Substitutions in a nanobody against a TusA family sulfurtransferase

The target is a sulfurtransferase TusA family protein from Pseudomonadota: MPEEKIVDARDTFCPGPLMELISFMKRAEIGDQLELLSTDEGSANDVPEWISKVGHELVSNEKIDDVWHIKVRKAK

The starting nanobody, numbered sequentially rather than by an antibody scheme, is: EVQLVESGGGLVQAGESLRLSCAASGSIANADVAGWYRQPPGKQREGVAAILSSGTIRYAESVKGRFAISKANAKNTVYLQMNSLRPEDTAVYYCKVIIDEDDYWGQGTQVTVSS

Predicted starting complex, target first:
Amino acid sequence: MPEEKIVDARDTFCPGPLMELISFMKRAEIGDQLELLSTDEGSANDVPEWISKVGHELVSNEKIDDVWHIKVRKAK
Amino acid sequence: EVQLVESGGGLVQAGESLRLSCAASGSIANADVAGWYRQPPGKQREGVAAILSSGTIRYAESVKGRFAISKANAKNTVYLQMNSLRPEDTAVYYCKVIIDEDDYWGQGTQVTVSS
């Protein structure tokens, strides 16, 4: 079954949140969903760019209470 | 397997410049992230600069305006130009590269900045 996991990178700074997400994505199975939590404003651009380049799916990208919630799904 | 070897560290006086090199044993043209980290004496390793596959460059706030990262794909090398060095820049500097979701680290090069 596809899994959903939270990658909490709120206390890391550039480029830590993206690197944390990449690490978790390497271990994920196709169809798994990851939700990155980041307080770094750059994540809102960097994560979608990486997702598009690699060919995964961007599910949502929202800022909630000064925290970016970026949901992605492993597509390949 | 890609191996990374840092070089260019040394002892310099405050205000001087150094250029670090990170030579990769394989291609880094498709690297998803190429970056530099440092570990000051008695402190945890911290990020310094990174280049993303899009060409986007990120710097730690403490080094903005003084350090410049670049990547020479033809030479499989990542550079860190460090200008206006300060004693607080003293650290072991590490190169990190992510290729096809595999991450690689160098062994580090010492940079010491005296007043």
């Amino acid at each position: 079954m596809p899994e959903e996991k939270i990658v909490d990178a709120r206390d890391t700074f550039c480029p830590g949140p993206l690197m944390e997400l990449i690490s978790f994505m390497k271990r994920a199975e196709i169809g798994d969903q990851l939700e990155l939590l980041s307080t770094d404003e750059g994540s809102a651009n960097d994560v979608p760019e990486w997702i598009s380049k690699v060919g995964h799916e961007l599910v949502s990208n929202e800022k909630i209470d000064d925290v970016w919630h970026i949901k992605v799904r492993k597509a390949k | 397997e890609v191996q990374l070897v840092e070089s260019g560290g040394g002892l310099v006086q405050a205000g001087e410049s150094l250029r670090l090199s990170c030579a990769a044993s394989g291609s880094i043209a498709n690297a998803d992230v190429a970056g530099w980290y440092r570990q000051p004496p008695g402190k945890q390793r911290e990020g310094v600069a990174a280049i993303l596959s899009s060409g986007t460059i990120r710097y730690a706030e403490s080094v903005k305006g003084r350090f410049a990262i670049s990547k020479a794909n033809a030479k499989n090398t990542v550079y860190l130009q460090m200008n206006s060095l300060r004693p607080e820049d003293t650290a072991v500097y590490y190169c990190k590269v992510i290729i096809d979701e595999d991450d690689y680290w160098g062994q580090g090069t010492q940079v010491t900045v005296s007043s």

Every structure and every effect on binding described here is computed, not measured.

What happens with histidine in place of Arg58, in the nanobody's CDR2? Prediction: the mutant comes out ahead. The starting design has no reliable placement, whereas His58 now rests against the target's Gly16, Pro17 and Asp40. A compact ring may suit this surface better than a long, charged chain. This becomes the working design.

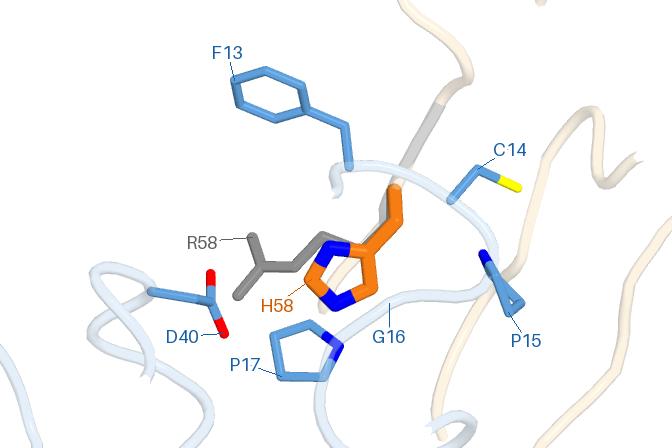
Histidine (orange) in place of Arg58 (gray), with target residues in blue, including Gly16, Pro17 and Asp40. Throughout, dashed lines are the polar contacts of just the one model drawn; the description keeps to bonds found in a majority of the models.

What about isoleucine in place of Ser53, also in CDR2? Prediction: the complex is greatly stabilized. Serine has no lasting contact, but isoleucine lies against the target's Trp50 and Lys53, plausibly covering their nonpolar surfaces. The pose shifts too. The binder's Asp32 trades its salt bridge with target Lys53 for a hydrogen bond to Trp50, binder Ser54 hydrogen-bonds to Glu49, and binder Leu52 meets Pro15 as Tyr37 leaves it. Ile53 is kept.

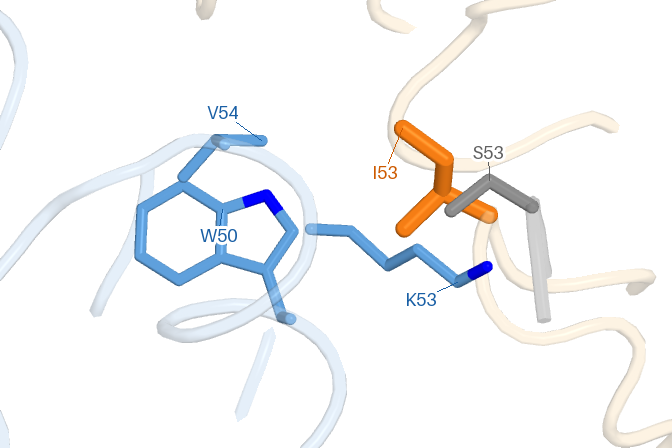
Isoleucine in place of Ser53, beside target Trp50, Lys53 and Val54.

In CDR3, how does methionine fare in place of Glu101? Prediction: the calculation favors it. Methionine retains contact with the target's Ile22, Met25 and Lys26, while giving up contact with Trp50 and hydrogen bonds to His56 and the Lys26 backbone. This largely greasy patch probably prefers an uncharged neighbor. Met101 joins the working design.

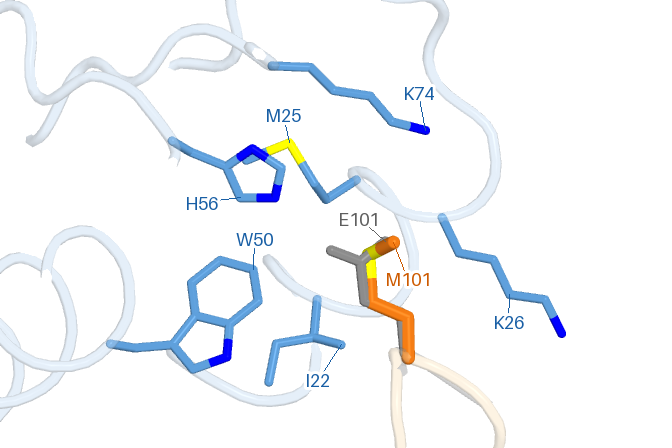
Methionine in place of Glu101, near target Ile22, Met25 and Lys26.

Suppose we put glycine in place of Asp32, in CDR1, and phenylalanine in place of Ile53? Prediction: the mutant falls far behind, and its placement becomes uncertain. Both original residues touch target Trp50. Glycine removes a hydrogen-bonding side chain and phenylalanine adds bulk, so either could be responsible. Neither is kept.

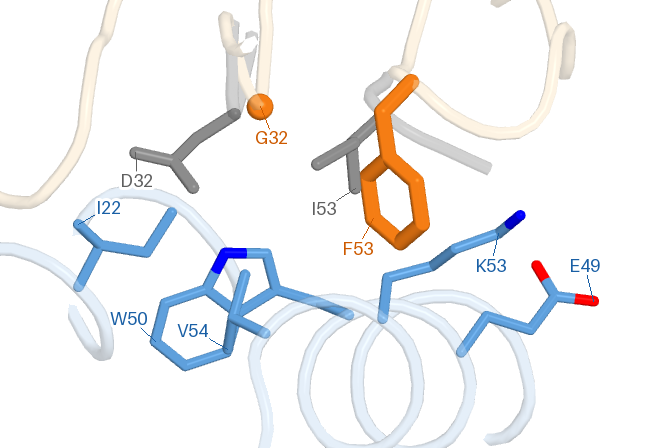
Glycine in place of Asp32 and phenylalanine in place of Ile53, overlaid on the earlier pose near target Trp50 and Lys53.

What does phenylalanine do in place of Asp102, in CDR3? Prediction: binding is much less likely, by the model. Aspartate forms a salt bridge with target Lys26, which the ring only grazes, and binder Ile53 also loses Trp50. The charge pair appears important, and Asp102 stays.

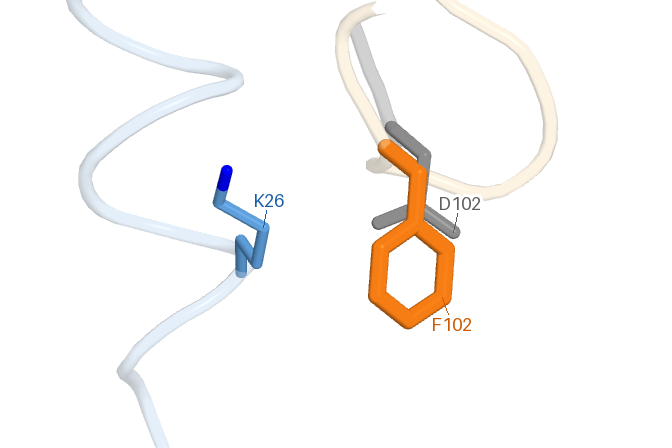
Phenylalanine in place of Asp102, beside target Lys26.

How about tryptophan in place of Ile98 together with leucine in place of Met101, both in CDR3? Prediction: the pair is strongly disfavored and dropped. Ile98 ordinarily meets target Met19, and Met101 the patch around Met25, but the model cannot place this mutant with confidence. Tryptophan may be too large, though leucine's share is unknown.

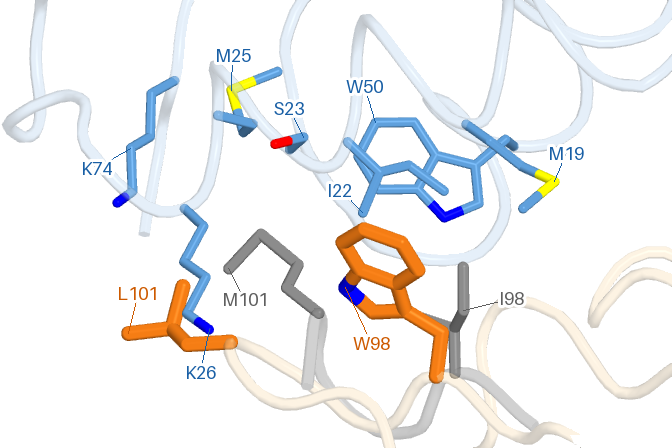
Tryptophan in place of Ile98 and leucine in place of Met101, near target Met19, Ile22, Met25 and Lys26.

What follows from leucine in place of Ile57, in CDR2? Prediction: the calculation is essentially indifferent. Neither side chain holds a contact with the target, and a new touch between binder Asp32 and target Ile22 brings no clear benefit. The working design is unchanged.

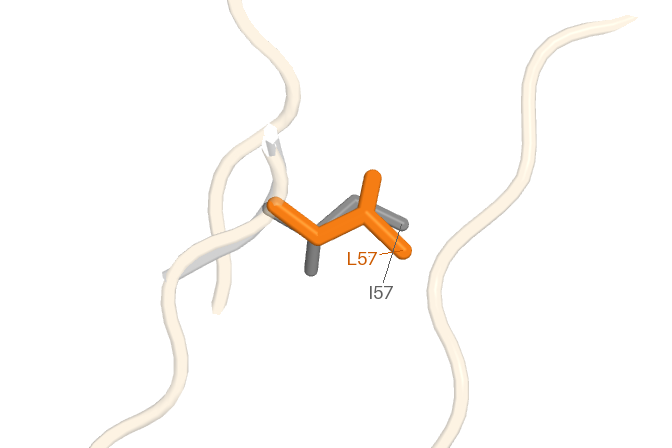
Leucine in place of Ile57, with no target residue near enough to draw.

And tyrosine in place of Asp32? Prediction: it destabilizes the complex severely, leaving no dependable pose. With both glycine and tyrosine, the modelled hydrogen bond to target Trp50 can no longer be counted on, and here the substitution acts alone. The site seems to suit a small hydrogen-bond acceptor, so aspartate remains.

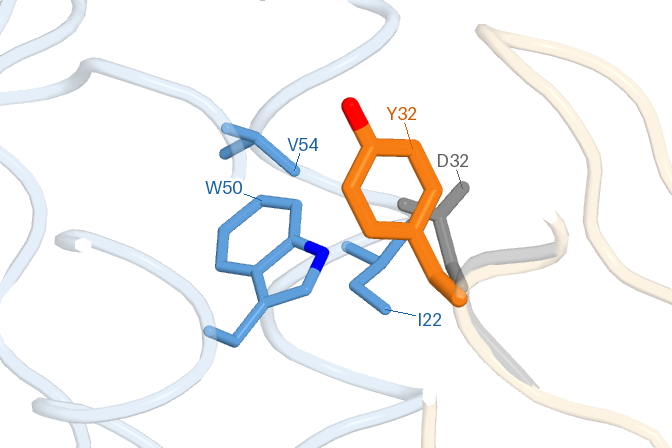
Tyrosine in place of Asp32, overlaid on the earlier pose near target Ile22, Trp50 and Val54.

Where does tyrosine in place of Ile98 leave us? Prediction: far behind the working design. Isoleucine's nonpolar contact with target Met19 gives way to an uncertain pose, as in the tryptophan mutant. An aromatic ring may not fit here, and the substitution is discarded.

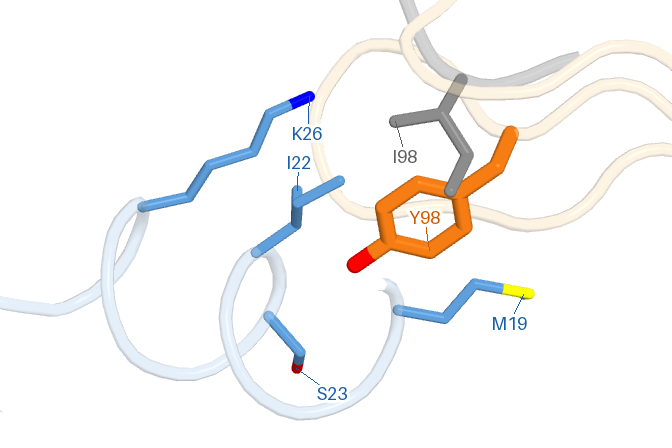
Tyrosine in place of Ile98, near target Met19 and Ile22.

What if arginine goes in place of Ser54, in CDR2, with threonine in place of Ile98? Prediction: this mutant is far less likely to bind and has no trustworthy placement. Arginine replaces a short hydrogen-bond donor to target Glu49, while threonine offers Met19 less nonpolar surface. Their effects cannot be separated, and both are left out.

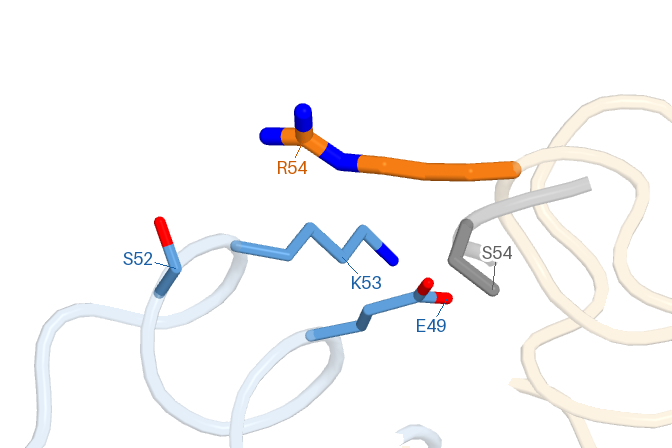
Arginine in place of Ser54, near target Glu49, Ser52 and Lys53.

What is the effect of leucine in place of Ile98? Prediction: the calculation disfavors it heavily. Leucine still touches target Met19 and, like binder Asp32, now reaches Ile22. However, the binder's Ile53 loses Trp50 and its Ser54 fits less closely against Glu49. Since larger, smaller and equal-sized replacements all appear in poorer mutants, isoleucine's particular shape probably matters. It is retained.

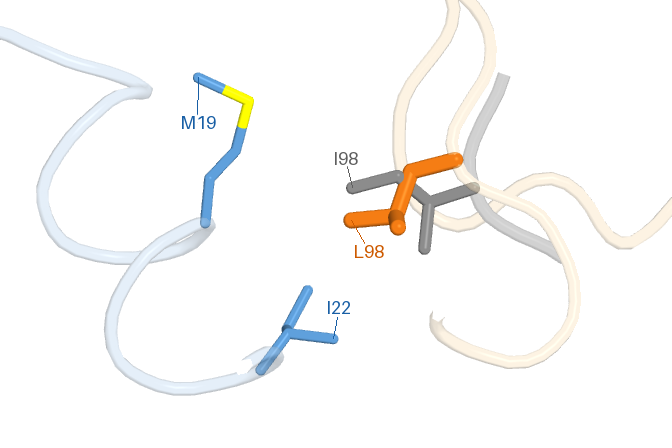
Leucine in place of Ile98, beside target Met19 and Ile22.

Within CDR2, what comes of serine in place of Thr56 and tyrosine in place of His58? Prediction: the mutant comes out well behind. Tyrosine keeps histidine's current contacts with the target's Cys14, Pro15 and Asp46, including the hydrogen bond to Asp46. Position 56 switches its hydrogen bond from Glu49 to Asp46, binder Ser54 also bonds to Asp46, and binder Val33 loses Met19. That rearrangement may be costly, but neither substitution can be singled out. Both are set aside.

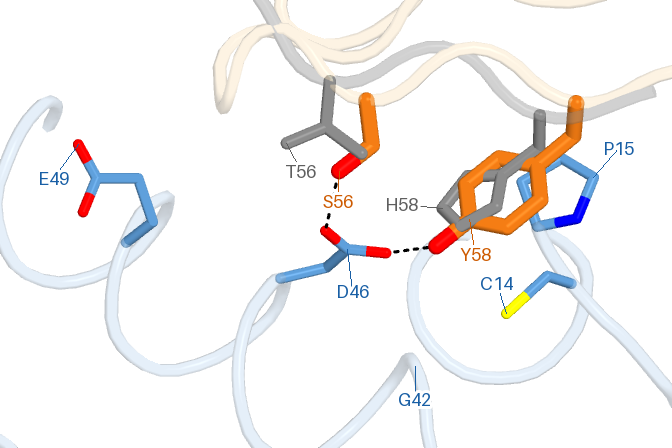
Serine in place of Thr56 and tyrosine in place of His58, near target Cys14, Pro15, Asp46 and Glu49.

How does the model treat serine in place of Ala50, in CDR2, plus proline in place of Asp103, in CDR3? Prediction: together they stabilize the complex. Serine touches target Pro15 just as alanine does, and position 103 has no stable contact either way. The framework's Tyr37 gains target Met19, which may help, though the contacts do not show which substitution deserves credit. Both are carried forward.

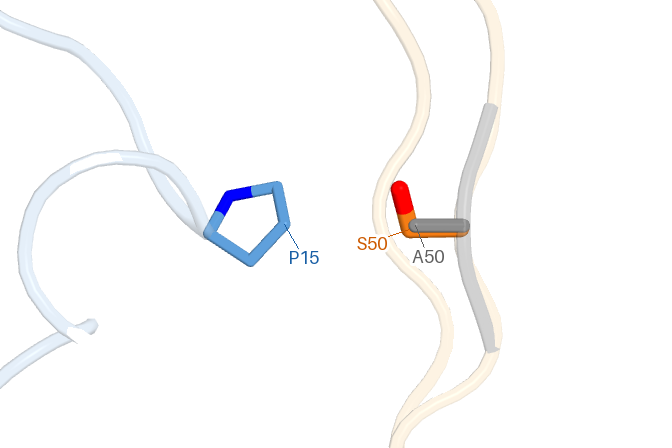
Serine in place of Ala50, beside target Pro15.

Now what about proline in place of Ser50? Prediction: binding becomes less likely. Both residues meet target Pro15, so the contacts offer no explanation, although proline may strain the binder's backbone. Ser50 stays.

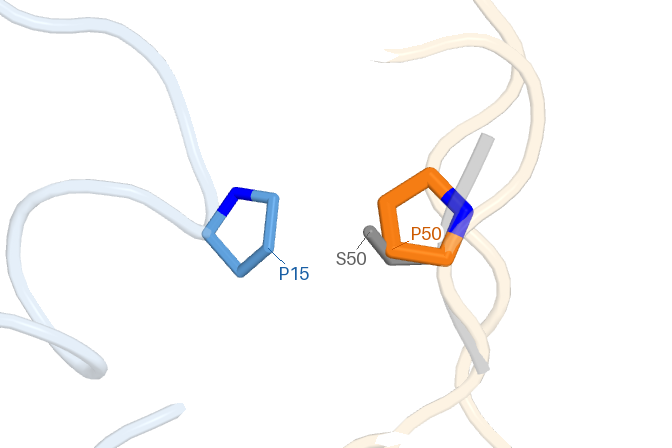
Proline in place of Ser50, beside target Pro15.

What changes with glutamate in place of Ile57? Prediction: it is disfavored. The position still has no lasting target contact, yet the binder's Tyr37 loses Met19 and its Leu52 loses Pro15. Given that leucine is tolerated, a nonpolar residue here may support the loop indirectly. Isoleucine remains.

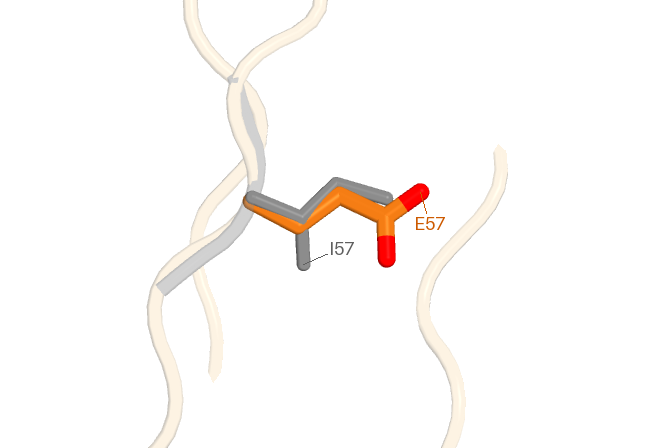
Glutamate in place of Ile57, with no target residue near enough to draw.

And what does lysine do in place of Ser54? Prediction: the complex is destabilized. Lysine touches the target's Glu49 and Lys53, but loses serine's hydrogen bond to Glu49 and forms no salt bridge. As perhaps with arginine, a long, positive side chain may sit poorly near target Lys53. Ser54 is kept.

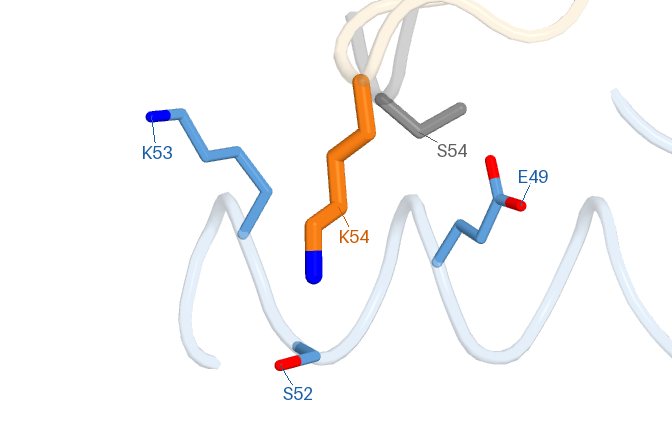
Lysine in place of Ser54, near target Glu49, Ser52 and Lys53.

The best design overall carries Ser50, Ile53, His58, Met101 and Pro103. It comes out far ahead of the start in the prediction, with a confidently modelled interface: EVQLVESGGGLVQAGESLRLSCAASGSIANADVAGWYRQPPGKQREGVASILISGTIHYAESVKGRFAISKANAKNTVYLQMNSLRPEDTAVYYCKVIIDMDPYWGQGTQVTVSS

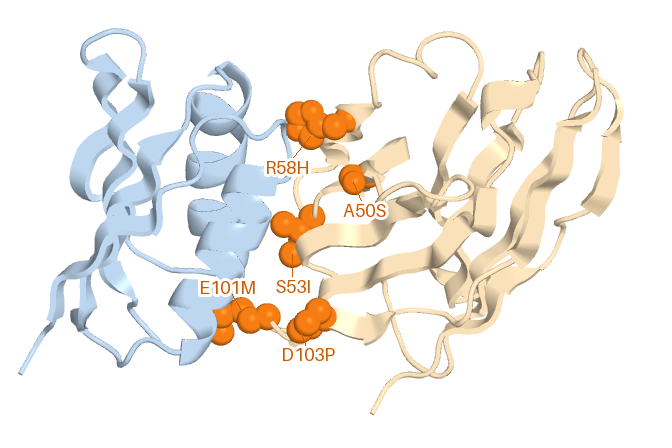
The final complex, with the target pale blue, the binder pale orange and the substituted side chains as orange spheres.

What, then, does this target want? The predictions favor nonpolar side chains of the right shape along its helices: binder Ile53 against Trp50 and Lys53, Met101 against Ile22, Met25 and Lys26, and Ile98 against Met19, joined by Val33 and Tyr37. Around the target's Pro15 they favor the binder's small Ser50, Leu52 reaching to Leu18 and Asp46, and the His58 ring, which also meets Cys14 and hydrogen-bonds to Asp46. Short polar side chains supply the other anchors, with binder Asp32 bonding to Trp50, Ser54 and Thr56 to Glu49, and Asp102 pairing with Lys26.

In the binder, the predictions argue against aromatic rings at 32, 98 and 102, long positive side chains at 54, proline at 50 and glutamate at 57. Even leucine at 98 is disfavored, so a substitution that adds a contact needs to be weighed against what it loosens elsewhere.